How does a binder cover a surface where greasy and aromatic side chains lie among positive charges and exposed backbone? Burying the nonpolar parts is favorable, but polar groups stripped of water need new partners. That is the problem this site on a sulfurtransferase from Thermodesulfobacteriota poses for a nanobody. All structures and binding effects here are predicted by a model, and none is an experimental result.

The target sequence: MISHYLELNGKRYLLSDNYQLLDLTSWDFQIRDYIARQLNLKLSDDHVKVIELIRRSYEQREKHPFVRVVTADMAREMGPEKGTMRYFYGLFPKGIHQAFQLAGLPMQGFCF

The starting nanobody: EVQLVESGGGLVQAGGSLRLSCVASGIDVEDHPLAWYRQPPGNERDWVATIFDDFTIYADSVKGRFTVSRDNAKNTLYLQMNSLEPEDTATYYCWDEDTGIWGQGTLVTVSS

Backbone model:
């Protein structure tokens, strides 16, 4: 795996060449938005809410949330009409690992 | 213990077809959101398709060429890949979104 530092507004981030954040404790809105641009995904308010739900779930459980956990949290915080797999994949068309990457989490089953 | 075992990969010429299988144990394929991912050489895993109940969704790069399906009696998930291109060369993984378990992968090589 090849890695490099990126500097945004005086803060350094360690990234893989596929734009995976390698130190999840450095995650913030700056690196989130940078990664989204590299992935050609325009983040709406709902994208941001779901990314934050995923990060909170990960911090509480010390593991990646299942998709049904994420959609249940979406239903609770964003309303039942948005707490569906159809809505989730509308936001993240490349799947839950796209959302994990934007949340600064490693791909499930791999530790970096 | 949940296990997913992929098979059906191989070498195929561009324009050809392959069908991949993912045999599940420890879960019922009809009850879980299941997905296919692929990892091109030297790259990260990319989402390909998801199936849950009557819901199916495909990445834009494979839409119209790939079809996901399942046989509940055999507890097996399928990926029918048609009109294969060299860019489809990858290790293909099946993934259970509810448990986070990956299969071992099956290699597909598409030659020009």
């Amino acid at each position: 795996m090849i890695s490099h530092y990126l500097e945004l507004n005086g803060k350094r981030y360690l990234l893989s060449d596929n734009y995976q954040l390698l130190d999840l404790t450095s995650w913030d809105f700056q690196i989130r938005d940078y990664i989204a641009r590299q992935l050609n995904l325009k983040l709406s308010d709902d994208h941001v809410k779901v990314i934050e739900l995923i990060r909170r779930s990960y911090e509480q459980r010390e593991k990646h949330p299942f998709v049904r956990v994420v959609t249940a949290d979406m239903a609770r915080e964003m309303g039942p009409e948005k707490g569906t797999m159809r809505y989730f994949y509308g936001l993240f068309p490349k799947g839950i690992h796209q959302a994990f990457q934007l949340a600064g989490l490693p791909m499930q089953g791999f530790c970096f | 213990e949940v296990q997913l075992v992929e098979s059906g990969g191989g070498l195929v010429q561009a324009g050809g077809s392959l069908r991949l299988s993912c045999v599940a144990s420890g879960i019922d394929v009809e009850d879980h959101p299941l997905a296919w991912y692929r990892q091109p050489p030297g790259n990260e895993r990319d989402w390909v398709a998801t199936i849950f109940d009557d819901f199916t969704i495909y990445a834009d790069s494979v839409k119209g060429r790939f079809t996901v399906s399942r046989d509940n009696a055999k507890n097996t998930l399928y990926l029918q890949m048609n009109s294969l291109e060299p860019e489809d060369t990858a290790t293909y993984y099946c993934w259970d979104e509810d448990t986070g378990i990956w299969g071992q992968g099956t290699l597909v090589t598409v030659s020009s």

Numbering runs sequentially along each chain, not by an antibody scheme. Substitutions are always in the binder, and each round builds on, and is compared with, the best design so far.

What happens when Pro33, in CDR1, becomes Lys? The design ranks worse. Proline rests against the target's Met85, whereas the lysine variant cannot be placed reliably. A long, charged chain probably suits this nonpolar contact less than a compact ring.

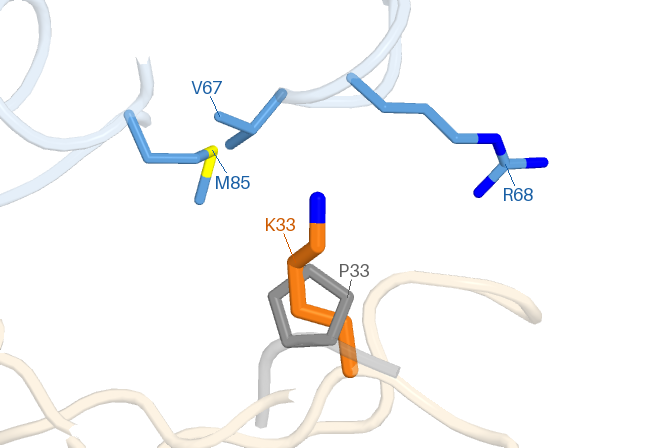
Pro33 to Lys near the target's Val67, Arg68 and Met85, with the old side chain gray, the new one orange and target residues blue. Only one of the repeated predictions is pictured each time, with dashes for its possible hydrogen bonds; the text follows the consensus of the predictions, so the two can differ.

How does Asp98 to Lys, in CDR3, fare? It gives a poorer predicted binder. Aspartate forms a salt bridge with the target's Arg68. Reversing the charge likely turns attraction into repulsion, and the binding geometry becomes uncertain.

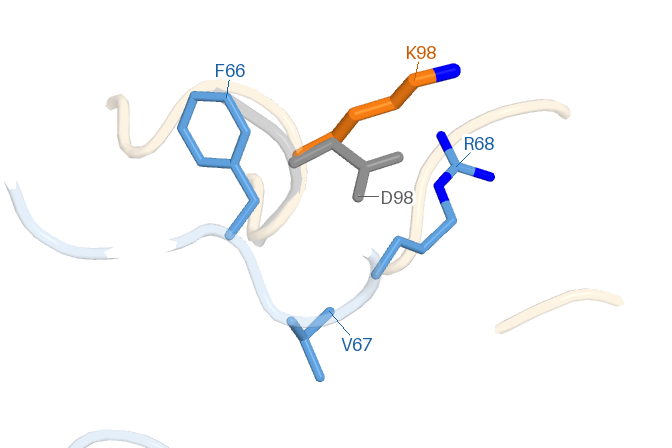
Asp98 to Lys, overlaid on the earlier pose, near the target's Phe66, Val67 and Arg68.

What does Gly100 to Val do in CDR3? The variant is inferior by the score. Glycine only grazes the target's Phe66 and Gln108, and with valine no dependable arrangement emerges. Branching close to the backbone may strain the loop.

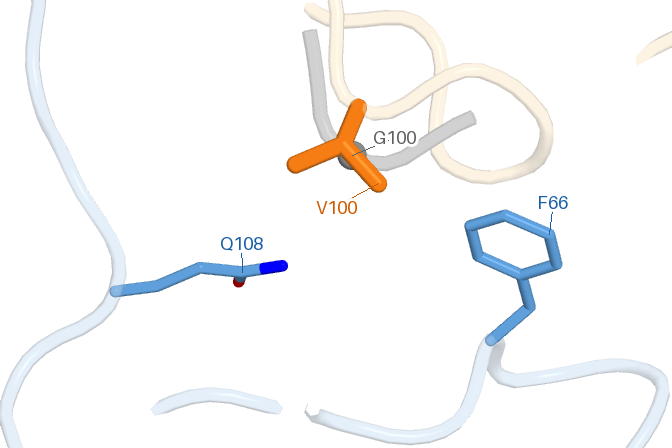
Gly100 to Val beside the target's Phe66 and Gln108.

And Thr99 to Val, one position earlier? This ranks better and is kept. Valine swaps a hydroxyl for a methyl, but both residues merely brush the target's Phe66, and the binder's Trp95 loses contact with the target's Ile96. The contacts do not explain the gain.

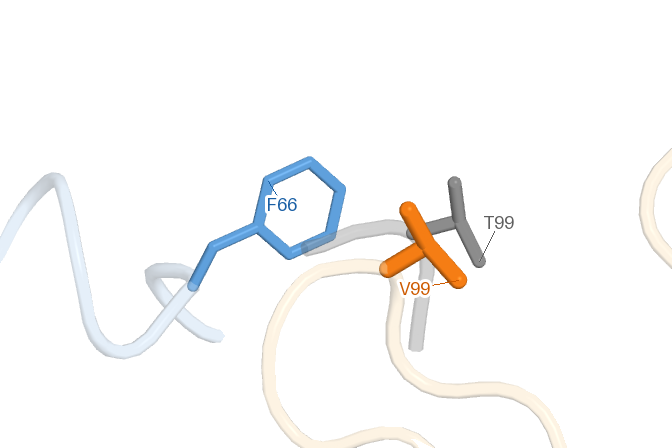
Thr99 to Val beside the target's Phe66.

With Val99 in place, what comes of Gly100 to Leu? The ranking is essentially unchanged, so glycine stays. Leucine reaches the target's Phe66, Phe100 and Phe110. Meanwhile the binder's Trp102 trades a hydrogen bond to the target's Gln108 backbone for one to its Phe110 backbone and leaves its Met107, and the binder's Trp95 leaves Gln108. Gains and losses may cancel.

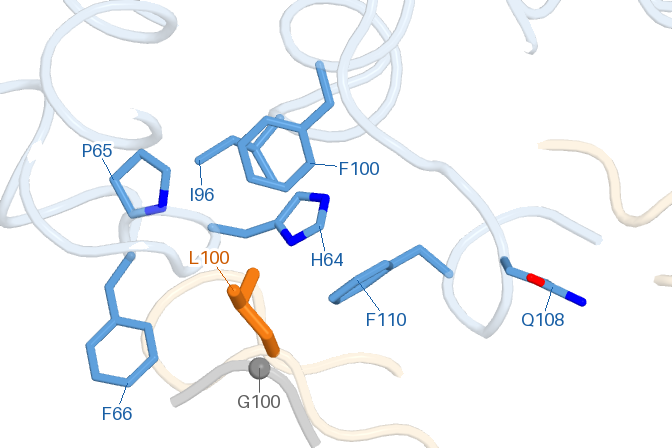
Gly100 to Leu among the target's Phe66, Phe100, Gln108 and Phe110.

What is the effect of Glu97 to Asn in CDR3? The design ranks far worse. Glutamate lies against the target's Val67, Tyr89 and Ile96, hydrogen bonding to the tyrosine and the Ile96 backbone. The asparagine variant has no trustworthy placement, perhaps because a neutral amide accepts those bonds less well than a carboxylate.

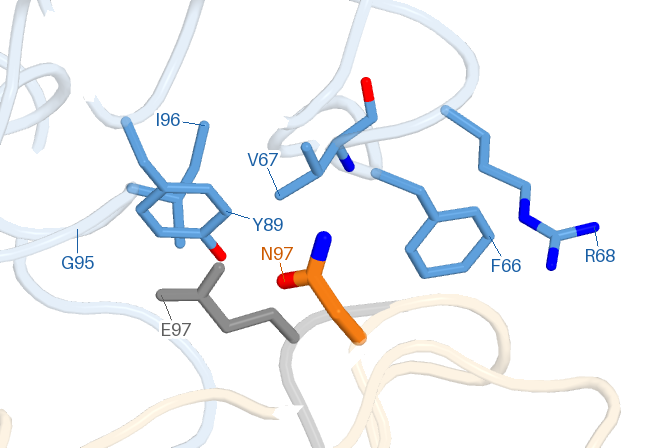
Glu97 to Asn near the target's Val67, Tyr89 and Ile96.

How does Phe55 to Trp, in CDR2, compare? It is superior by the score and carries forward. Phenylalanine touches the target's Arg86 and Tyr89, tryptophan only Tyr89. The broader ring may cover the tyrosine better, though the contacts alone do not show why it wins.

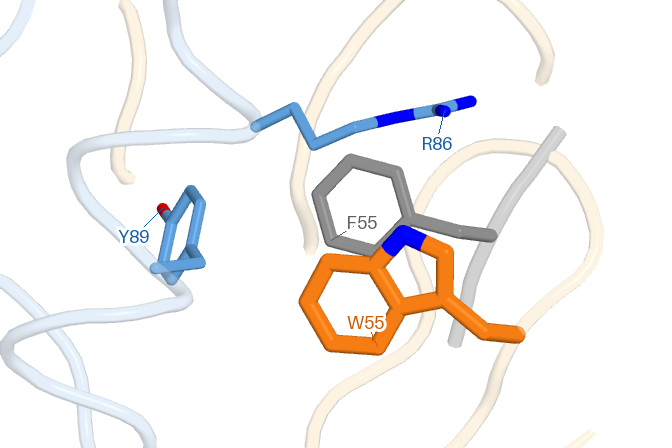
Phe55 to Trp beside the target's Arg86 and Tyr89.

What follows from Pro33 to Arg together with Gly100 to Asn? The result is a far poorer predicted binder, with an unresolved interface. Proline now sits against the target's Tyr89, and glycine is at the edge of its Phe66 and Gln108. Both substitutions bring polar groups toward aromatic surface, but their effects cannot be separated.

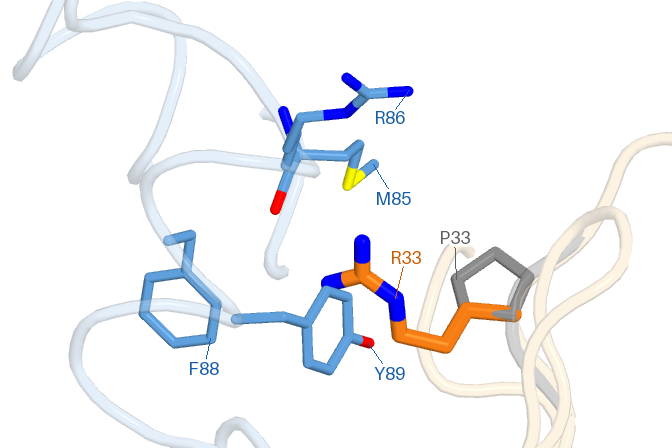
Pro33 to Arg, overlaid on the earlier pose, near the target's Met85, Arg86 and Tyr89.

Where does Glu97 to Met with Gly100 to Thr land? It ranks far worse, and the model cannot settle on a complex. Methionine cannot reproduce glutamate's hydrogen bonds to the target's Tyr89 and Ile96 backbone, while threonine is branched like valine. Either could be responsible.

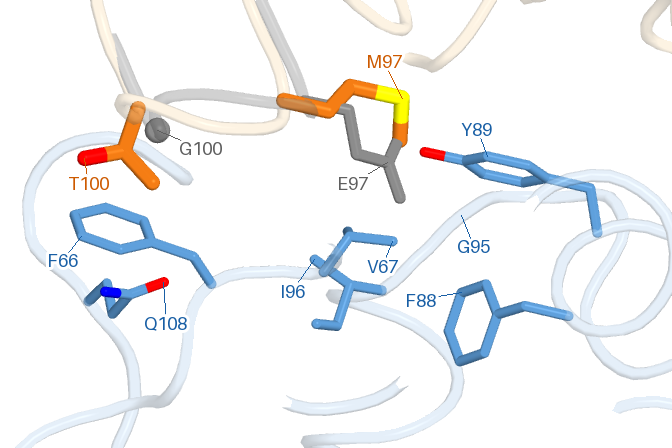
Glu97 to Met and Gly100 to Thr near the target's Phe66, Tyr89, Ile96 and Gln108.

What about Pro33 to Tyr with Glu97 to Leu? The pair is far inferior by the score, and its docking is doubtful. Tyrosine adds bulk where proline meets the target's Tyr89, and leucine removes the carboxylate bonded to that same residue. Both may contribute.

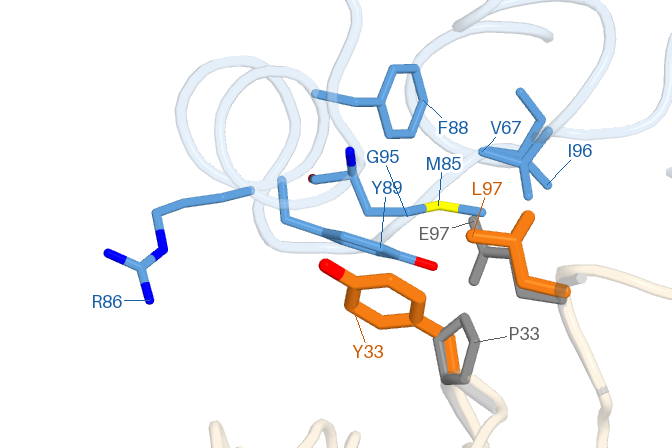
Pro33 to Tyr and Glu97 to Leu, overlaid on the earlier pose, near the target's Met85, Tyr89 and Ile96.

How does the design respond to Phe52 to Asp in CDR2? It becomes a far poorer predicted binder. Phenylalanine lies against the target's Met85, a favorable pairing of ring and sulfur. Aspartate leaves the fit uncertain, plausibly because it puts charge against a greasy side chain.

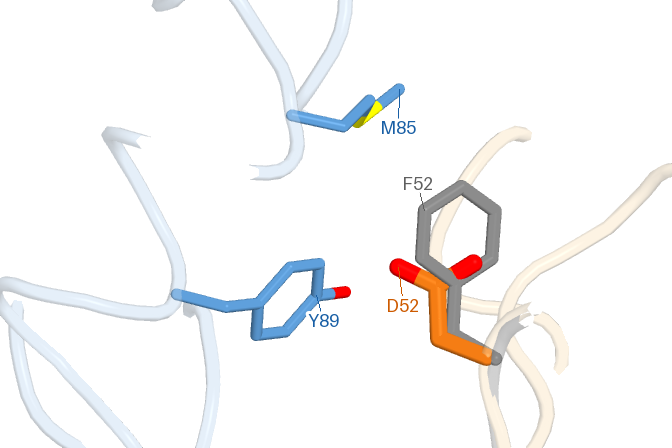
Phe52 to Asp, overlaid on the earlier pose, beside the target's Met85 and Tyr89.

What does Pro33 to Trp do alone? It ranks far worse. Proline's contact with the target's Tyr89 gives way to no clear binding mode. Since lysine also loses here, the position may need proline's small size or rigid backbone.

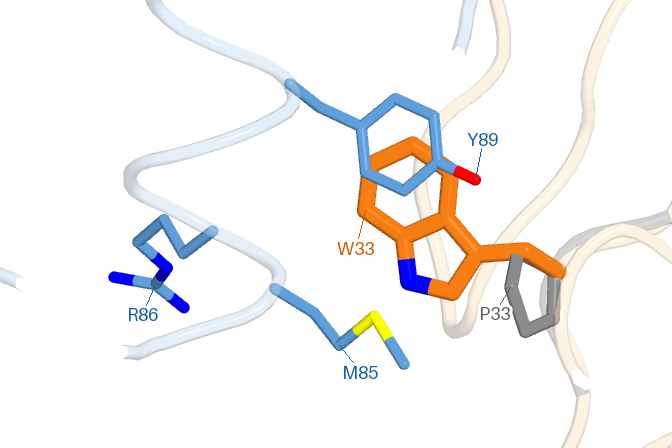
Pro33 to Trp, overlaid on the earlier pose, near the target's Met85, Arg86 and Tyr89.

How do Trp95 to Leu and Asp98 to Gln fare together in CDR3? By the score they are far inferior, and the complex is ill defined. Leucine shrinks the surface that meets the target's His97 and Gln108, and glutamine cannot keep the salt bridge to its Arg68. Each one's share is unknown.

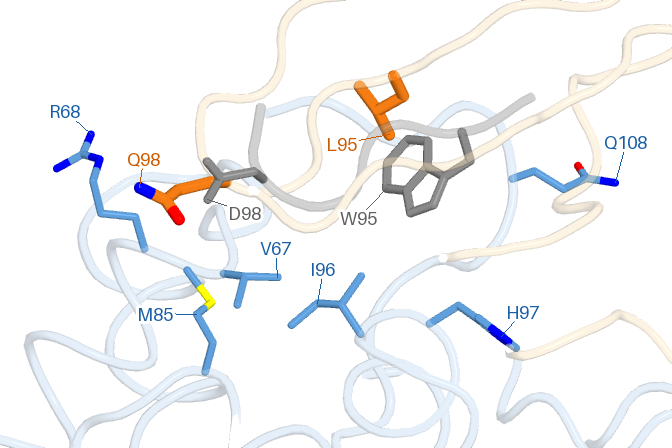
Trp95 to Leu and Asp98 to Gln near the target's Arg68, His97 and Gln108.

What happens with Glu97 to Asp? The design ranks far better and becomes the best design so far. Aspartate keeps the hydrogen bonds to the target's Tyr89 and Ile96 backbone and adds a backbone-to-backbone bond with its Val67. In the framework, Glu44 and Asp46 gain hydrogen bonds to the target's Asn18, and Trp47 to its Lys94 backbone. A shorter side chain may seat the whole binder more snugly. Asparagine is similar in size yet loses, which suggests the charge matters too.

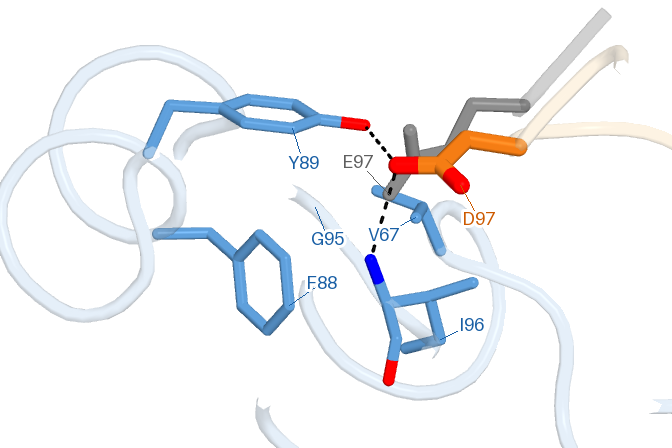
Glu97 to Asp near the target's Val67, Tyr89, Gly95 and Ile96.

What comes of Asp97 to Gly with Asp98 to Arg? This is a far poorer predicted binder, with no credible placement. Glycine lacks the carboxylate that bonds to the target's Tyr89 and Ile96, and arginine sets a positive charge against its Arg68. Either could be costly.

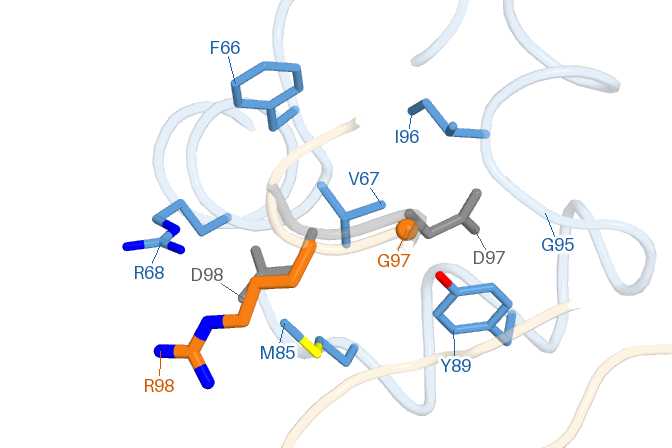
Asp97 to Gly and Asp98 to Arg, overlaid on the earlier pose, near the target's Arg68, Tyr89 and Ile96.

And Phe52 to Trp with Asp97 to Tyr? The variant ranks far worse, and its orientation is unclear. Tryptophan enlarges the ring lying on the target's Met85 and Tyr89, while tyrosine replaces the small acid beside its Gly95 and Ile96. Crowding is plausible, but tryptophan cannot be judged separately.

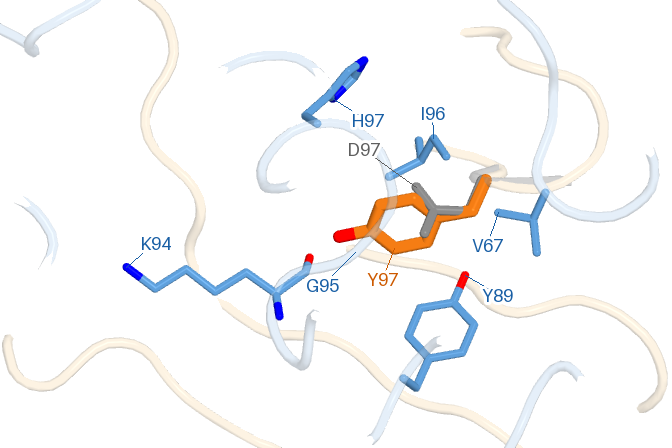
Asp97 to Tyr, overlaid on the earlier pose, near the target's Tyr89, Gly95 and Ile96.

How does Phe52 to Asp do alongside Ile57 to Met, also in CDR2? The design is far inferior by the score and cannot be positioned with certainty. Phenylalanine covers the target's Met85 and Tyr89, and isoleucine touches its Pro93. Asp52 already loses heavily alone, so little is learned about Met57.

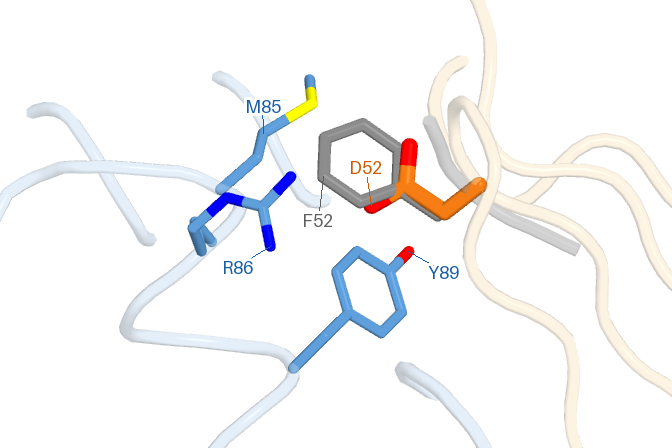
Phe52 to Asp, overlaid on the earlier pose, near the target's Met85, Arg86 and Tyr89.

What is the effect of Gly100 to Met? It ranks far worse. Methionine reaches the target's Phe66, Ile96, Phe100 and Phe110, and the binder's Asp98 gains contact with its Val67. However, the binder's Tyr37 leaves the target's Met107, and Glu44 loses hydrogen bonds to the target's Ser16 and Asn18 backbone. The new packing may pull the framework out of place.

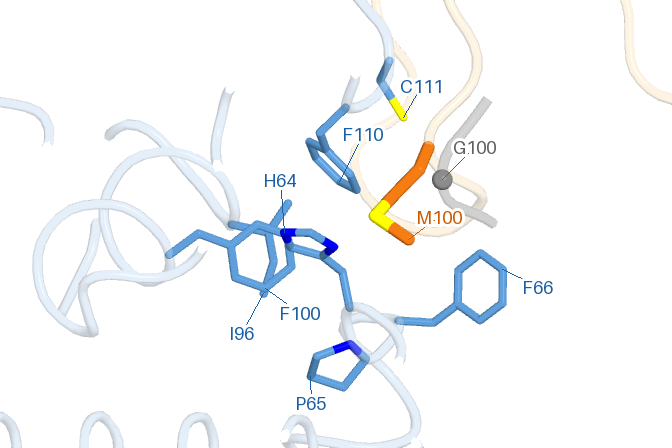
Gly100 to Met among the target's Phe66, Ile96, Phe100 and Phe110.

What if Gly100 to Met is combined with Val99 to Thr? The pair is a better predicted binder and is kept. Threonine still only skims the target's Phe66, but methionine now lies against its His64, Pro65, Phe66, Phe100 and Gln108. The Glu44 bonds survive, although the binder's Asp97 loses its contacts with the target's Val67, and Trp95 its contact with the target's Ile96. Only position 99 differs from the previous round, so it seems to govern how methionine settles.

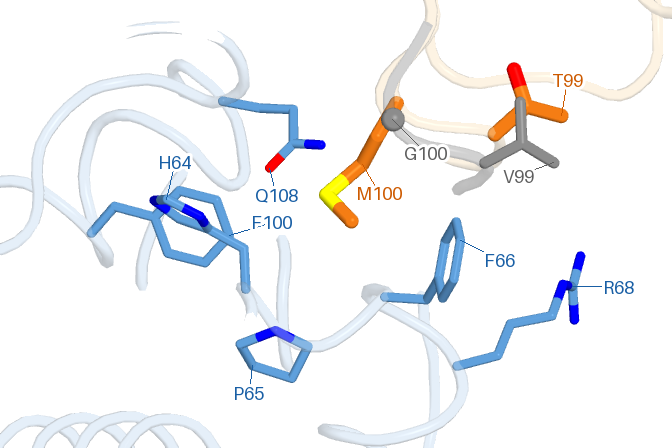
Val99 to Thr and Gly100 to Met near the target's His64, Pro65, Phe66, Phe100 and Gln108.

That design is the best overall. It carries Trp55, Asp97 and Met100, with Thr99 restored, ranks far better than the start, and has a confidently predicted interface.

Its sequence: EVQLVESGGGLVQAGGSLRLSCVASGIDVEDHPLAWYRQPPGNERDWVATIFDDWTIYADSVKGRFTVSRDNAKNTLYLQMNSLEPEDTATYYCWDDDTMIWGQGTLVTVSS

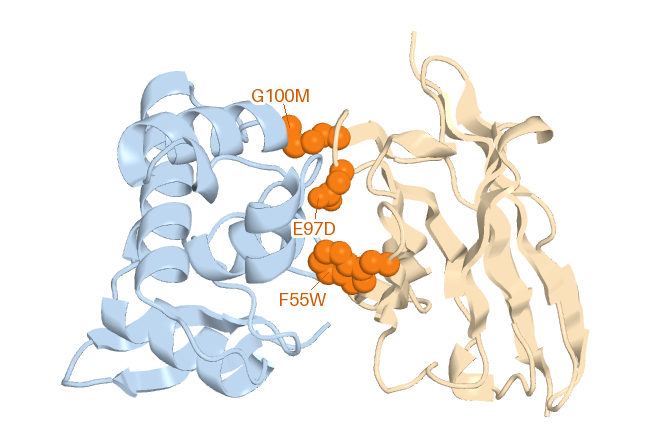
The final complex, with the target pale blue, the binder pale orange and side chains that differ from the start as orange spheres.

For this target, the predictions favor a short acid at binder position 97, bonded to the target's Tyr89 and Ile96 backbone, and another acid at 98, facing its Arg68. Around the target's Met85 and Tyr89 they favor a compact Pro33 and aromatic Phe52 and Trp55. Met100 helps beside the target's Phe66 and Phe100 when it follows Thr99, but not Val99. The binder's Tyr37, Trp95 and Trp102 cover the target's His97, Glu44 and Asp46 bond to its Asn18, and Asp53 pairs with its Arg86, though none of these is tested alone.

The predictions argue against a neutral residue at 97, positive charge at 98, long or bulky side chains at 33, an acid at 52 and valine at 100. They also caution against judging a substitution by its own contacts, since added packing can come with lost hydrogen bonds elsewhere.